# Editing a nanobody against a clan AA aspartic protease

The target is a clan AA aspartic protease from Methanomicrobia.

Target sequence: MIEGFVNDGLEPMVELELITEGETEKIFAVVDTGFNGHLCLAENQIDKMDLTYVGTDLFELGNGEVVENDVFSGRIIFDERECDVLTIISTSPDVLIGTSLLKTKTFLVDFVDRKVRIKDKEARQ

Starting nanobody: QVQLQESGGGLVQAGGSLRLSCAASGNIDSIILTGWYRQAPGKEREFVAGIHGGGTFYADSVKGRFTISRDNAKNTVYLQMNSLKPEDTAVYYCAALDDDDLKWYWGQGTQVTVSS

The two are predicted to dock like this:
Amino acid sequence: MIEGFVNDGLEPMVELELITEGETEKIFAVVDTGFNGHLCLAENQIDKMDLTYVGTDLFELGNGEVVENDVFSGRIIFDERECDVLTIISTSPDVLIGTSLLKTKTFLVDFVDRKVRIKDKEARQ
Amino acid sequence: QVQLQESGGGLVQAGGSLRLSCAASGNIDSIILTGWYRQAPGKEREFVAGIHGGGTFYADSVKGRFTISRDNAKNTVYLQMNSLKPEDTAVYYCAALDDDDLKWYWGQGTQVTVSS
């Protein structure tokens, strides 16, 4: 189970660990249900993760424009599990977690108590 | 679980051609990327070519010489390697990323040797 918070900008935030050279570094990411990928790294975070180029993919922007972006493979710890993920790199300062990391999980956001929870479906036992 | 089996490696003279095959089996429905990687002795493994969705992607060193393709009926990805150079000598690995368990799966590799 992951516990997080809603920030002052009303964005759901969770912690994940980026893996580089056998070390880990904890960062906060925005959970973005409008993003269908695994991860979108901020440019200033790329040194905190071992990245391997794996190709280019097409992305549609909010204005309908289609752009190509380089895709990298990297390794994170998410929900206490080491994961191989695909990531793009953005000039935005935000790190995003997409719905592909949430496929098997429940995602709860409480805007009153400012709490976020991500857990496996079976956690209710 | 995904199993990958490479074939088609061998010894070829410079300027020659080889076609590598990567047959996938097991729980393959959630594979989102299949690619070819290579590793020469004493060097790091490097990306060669990949196929993701409807797109194909190539390292700069192989563009125009190598072509990746897929036969969905056979669950097989191919790498056609033309105009081979001694620098292309390496073990070639097939790899696939499974989106359900978030893991890379690798084949055992196939040796490609290009003699001058």

Every structure and outcome here is a model's prediction, untested at the bench.

## CDR2 and CDR3 contacts

Step 1 combines F57S and D99H. Binder F57 rests on target G55 and T56, while binder D99 hydrogen-bonds to target H38 and forms a salt bridge with target K103. The calculation disfavors the pair, so the starting design remains the template, the design each step builds on. The variant has no reliable pose; losing either the ring or the negative charge could be responsible.

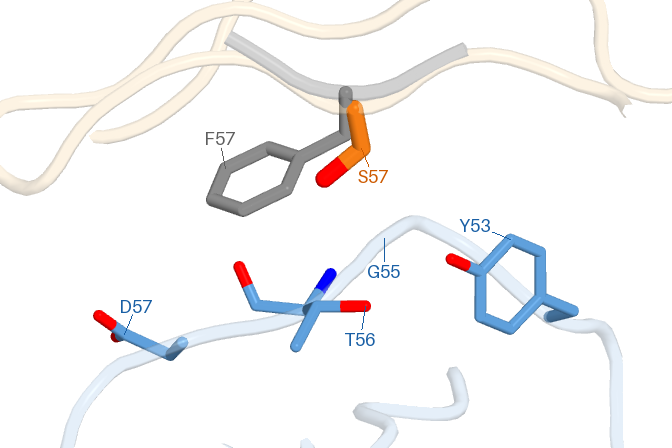
F57S laid onto the template's pose near target Y53, G55, T56 and D57, with the old side chain gray, the new one orange and target residues blue. Only one of the repeated predictions is pictured each time, with dashes for its possible hydrogen bonds; the text goes by what most predictions agree on, which may be fewer bonds.

Step 2 tries F57Y at the same spot over target G55 and T56, plus K103T, where the binder's own K103 only grazes target D84. The result is about even, and neither edit is kept. Y57 retains the packing and adds a hydrogen bond to the target's T56 backbone, apparently for little gain, while T103 stays marginal.

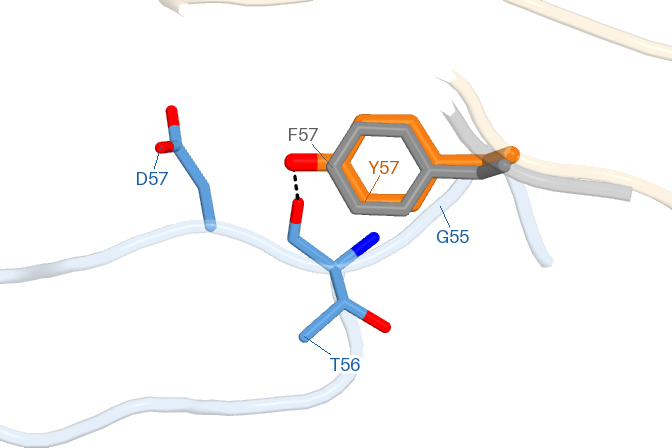
F57Y beside target G55, T56 and D57.

Step 3 makes L33R and L102Y. Binder L33, in CDR1, touches target V54; binder L102 sits against target H38, C83 and L101 and pairs backbone to backbone with target D84. This variant is disfavored and cannot be placed with confidence. A charge on a hydrophobic contact or an oversized ring might explain it.

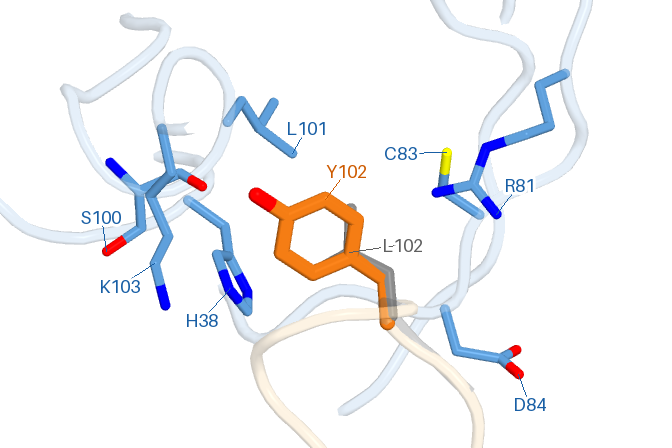
L102Y overlaid on the template's pose near target H38, C83, D84 and L101.

Step 4 revisits the contacts with target T56 and C83 through F57L and L102I. The calculation disfavors it too, and gives no dependable pose. Both side chains remain hydrophobic, so shape probably matters for at least one.

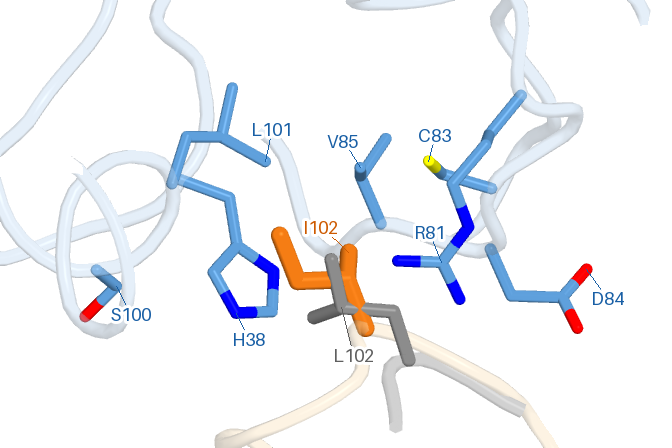
L102I among target H38, C83, D84, V85 and L101.

## The margins and CDR1

Step 5 is G55I, at a binder CDR2 glycine with no stable target contact. It comes out disfavored, with the binding mode unresolved. Contacts do not explain this, though the loop may need glycine's backbone freedom.

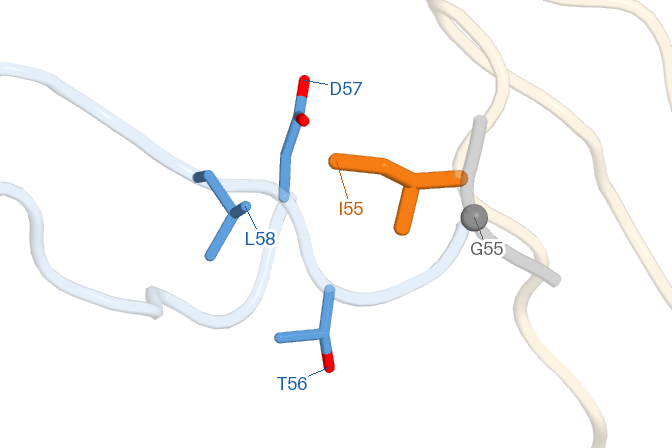
G55I near target T56, D57 and L58.

Step 6 pairs D101W with K103H, at binder residues that just brush target R81 and D84, respectively. The calculation is essentially indifferent, and the template stays. W101 hydrogen-bonds through its backbone to target R81 and H103 remains peripheral, suggesting that neither side chain carries much of the interface.

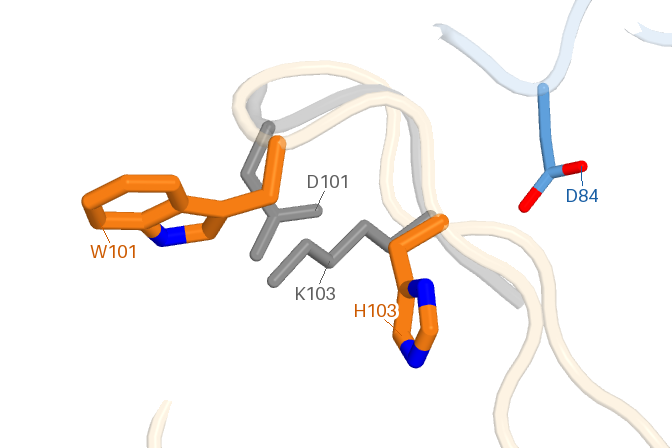
K103H and D101W, with target D84.

Step 7, I32F, changes a CDR1 residue that leans on target L86. The edit is disfavored. No trustworthy pose emerges, so crowding by the larger ring is only a guess.

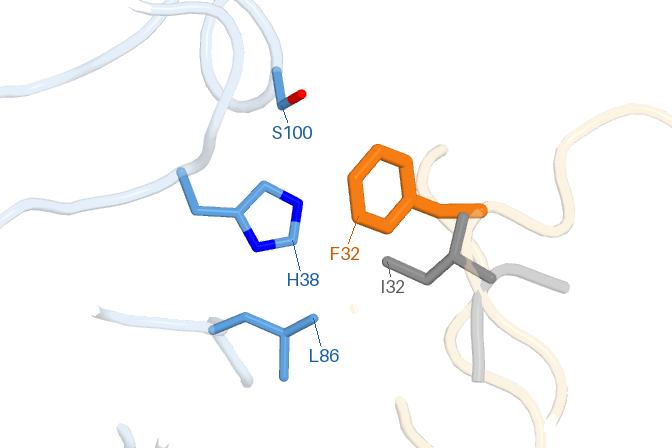
I32F near target H38, L86 and S100.

## Around target H38 and L86

Step 8 brings L97Q and D101I. Binder L97 lies against target D84 and L86, and binder D101 skims target R81. The calculation disfavors the combination and cannot settle on a pose. A flexible polar amide may cover target L86 poorly, but the edits cannot be separated.

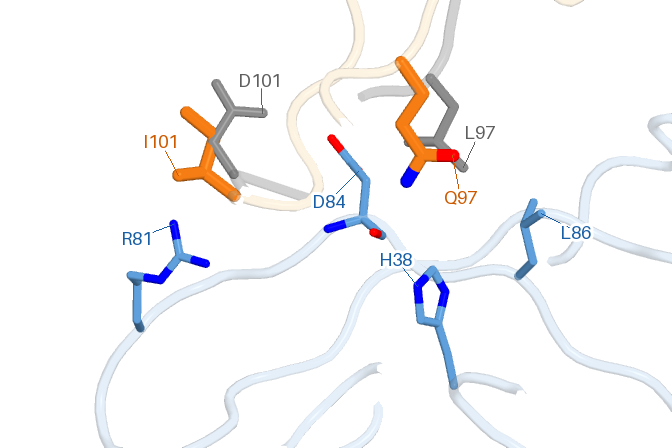
L97Q and D101I laid onto the template's pose, with target H38, R81, D84 and L86.

Step 9 makes D99Q alone, replacing the binder aspartate that engages target H38 and K103. This is disfavored, with an uncertain pose. Glutamine can still hydrogen-bond but is longer and uncharged, so the salt bridge likely matters, which also fits step 1.

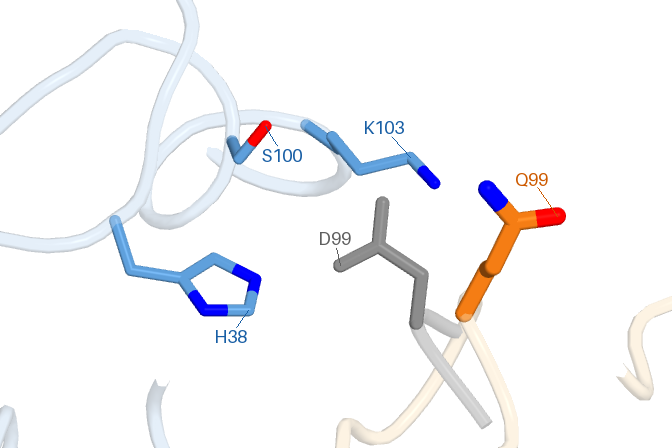
D99Q overlaid on the template's pose beside target H38, S100 and K103.

Step 10, L97H, returns to the leucine over target D84 and L86. The calculation strongly favors it, and it becomes the template. H97 keeps both contacts and adds a hydrogen bond to the target's D84 backbone, while binder I32 leaves target L86. The gain could come from the new bond, the flat ring or both.

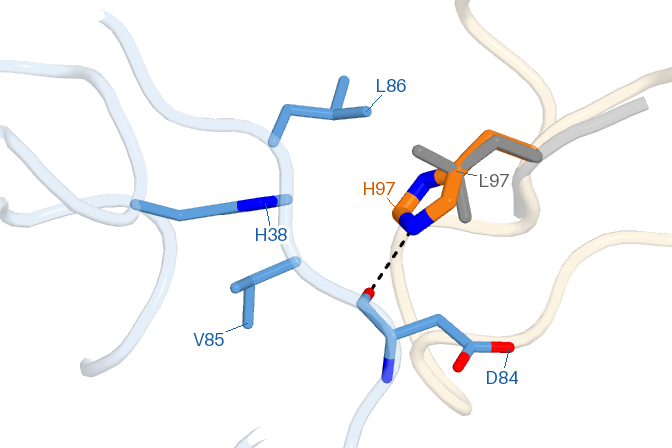
L97H against target H38, D84, V85 and L86.

Step 11 combines G53R, at a binder glycine without a steady contact, with H97F, at the histidine just installed against target D84 and L86. The pair is favored, and both edits carry forward. F97 lacks the hydrogen bond but touches target H38 as well as D84 and L86; R53 finds no lasting partner. Elsewhere, binder H52 gains a hydrogen bond to the target's T56 backbone, while binder L33 and D101 lose contacts with target L86 and R81, respectively. Ring packing at 97 may count for more than the bond, although R53 could contribute.

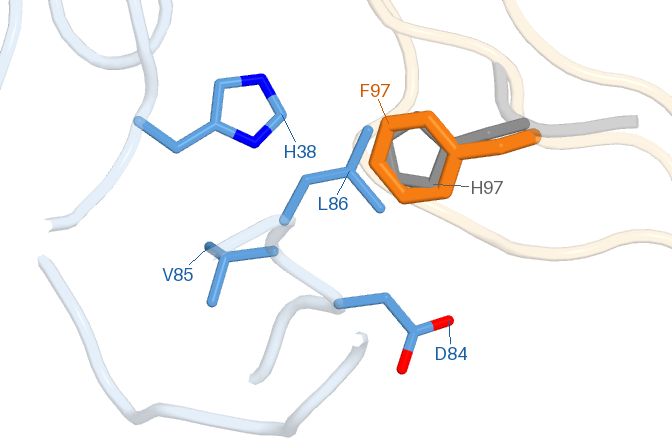
H97F with target H38, D84, V85 and L86.

## Along the target's strands

Step 12 makes F97M and W104R. Binder F97 covers target H38, D84 and L86. Binder W104 touches target V54, S73 and D84, hydrogen-bonding to S73 and, through its backbone, to D84. The calculation strongly disfavors this variant and offers no reliable pose. Removing both aromatic side chains may strip too much packing, or arginine may be poorly accommodated.

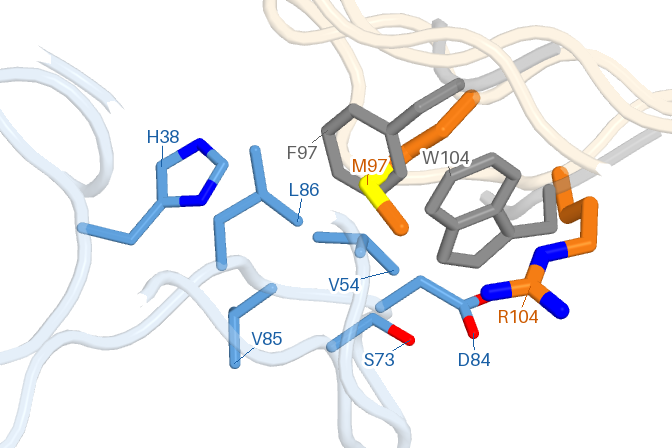
F97M and W104R near target H38, V54, S73, D84 and L86.

Step 13 tries H52L and F97L. Binder H52 bonds to the target's T56 backbone and touches its D57, while binder F97 spans target H38, D84 and L86. Again the result is strongly disfavored. L52 trades the hydrogen bond for contact with target V71, retaining D57, and L97 keeps target D84 and L86 but misses H38. The lost ring is a plausible cause, given step 10.

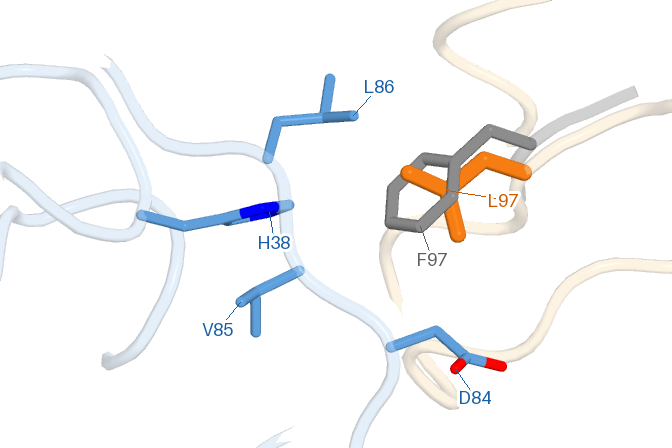
F97L beside target H38, D84, V85 and L86.

Step 14 is W104L alone, shrinking the residue that contacts target V54, S73 and D84. It is favored by the calculation and joins the template. L104 keeps only the backbone hydrogen bond to target D84. However, binder L33 regains target L86, and the binder's framework Y37 now meets target T52 and hydrogen-bonds to the target's Y53 backbone. The smaller side chain may let the framework settle closer.

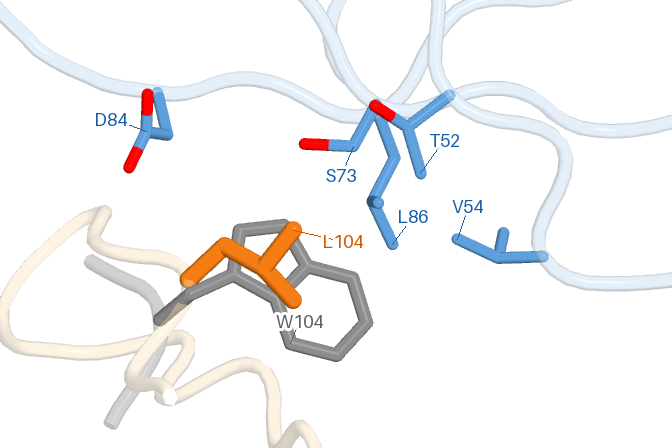
W104L among target T52, V54, S73, D84 and L86.

Step 15, D101E, lengthens a binder residue that currently has no steady partner. The outcome is roughly unchanged, so the edit is dropped. E101 makes a backbone hydrogen bond to target R81, which seems to add little, as in step 6.

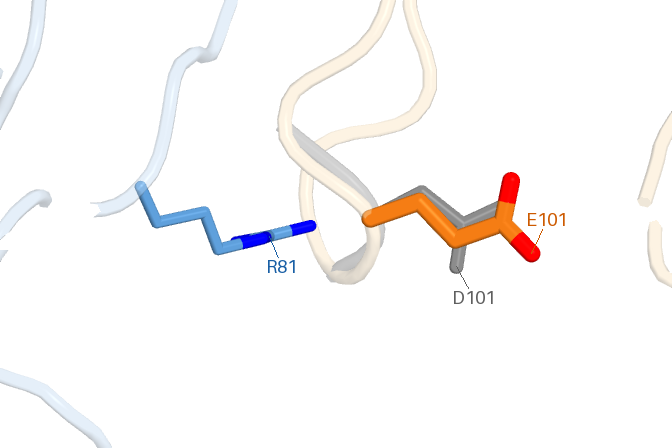
D101E beside target R81.

Step 16 is L102V, where the leucine touches target C83 and pairs with the backbone of target D84. The calculation disfavors it. Yet V102 keeps both interactions and adds target V85, and binder L104 gains packing against target D84. The contacts do not account for the result; beta-branching may fit poorly here, consistent with isoleucine in step 4.

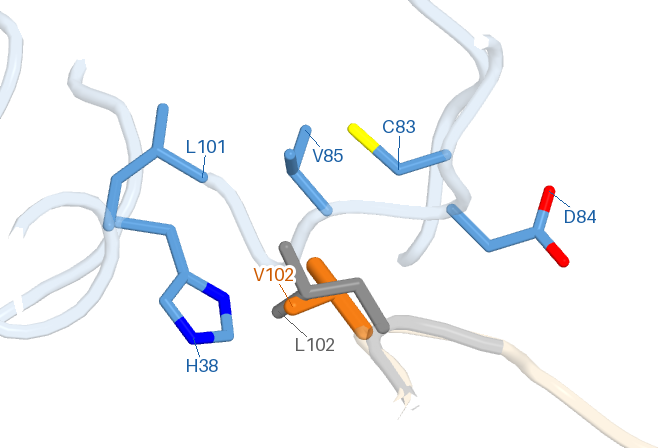
L102V near target H38, C83, D84, V85 and L101.

Step 17 combines H52L and F57T. Binder H52 still touches target D57 and bonds to the target's T56 backbone, and binder F57 rests on that same T56. The pair is favored and becomes the template. L52 contacts target D57 and V71. T57 lies against target Y53 and G55 and hydrogen-bonds to both the backbone and side chain of target T56. Binder R53 gains a salt bridge with target D57, while binder L33 loses target L86. Threonine may take over the hydrogen bonding that histidine gives up, but neither edit is tested alone.

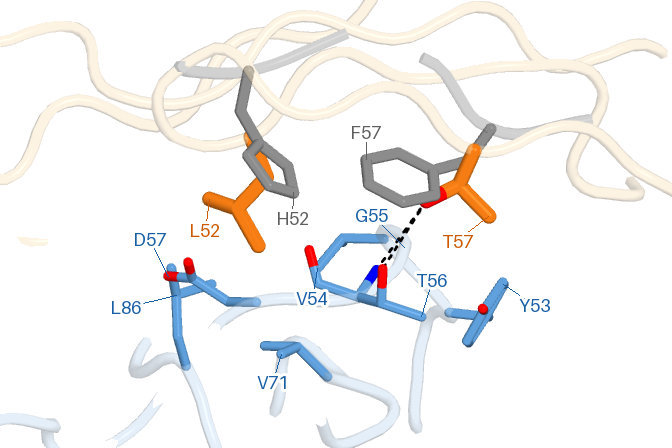
H52L and F57T with target Y53, G55, T56, D57 and V71.

## The whole interface

The best design comes from step 17 and carries H52L, G53R, F57T, L97F and W104L. The calculation strongly favors it over the start and predicts its interface with confidence.

Final nanobody: QVQLQESGGGLVQAGGSLRLSCAASGNIDSIILTGWYRQAPGKEREFVAGILRGGTTYADSVKGRFTISRDNAKNTVYLQMNSLKPEDTAVYYCAAFDDDDLKLYWGQGTQVTVSS

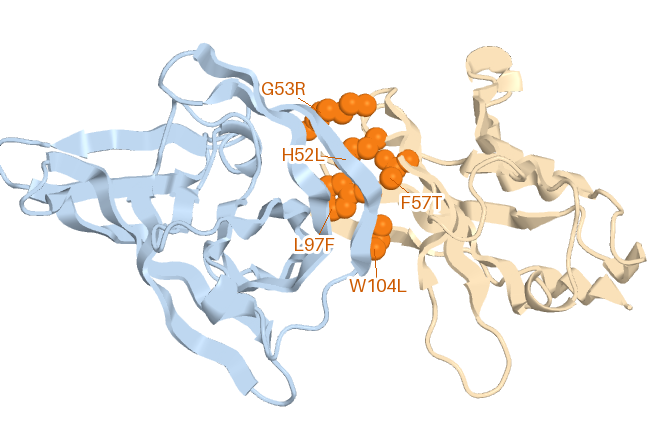
The final complex, with the target pale blue, the binder pale orange and side chains that differ from the start as orange spheres.

In CDR3, the predictions favor a ring at 97, with phenylalanine covering target H38, D84, V85 and L86. They favor keeping binder D99, which joins the unedited D100 in salt bridges to target K103. Leucines suit binder positions 102 and 104, whose backbones hold target D84.

In CDR2, the favored combination is hydrophobic L52, positive R53 and small, hydrogen-bonding T57, gathered around target T56 and D57. Binder L33 and the framework aromatics Y37, F47 and W106 cover target T52 through V54.

The predictions argue against neutralizing binder D99, enlarging binder G55 or I32, or shortening binder L102 to valine. Variants that lose the ring at 97 fare especially poorly, though each carries another edit. The changes tried at binder positions 101 and 103 offer no predicted gain.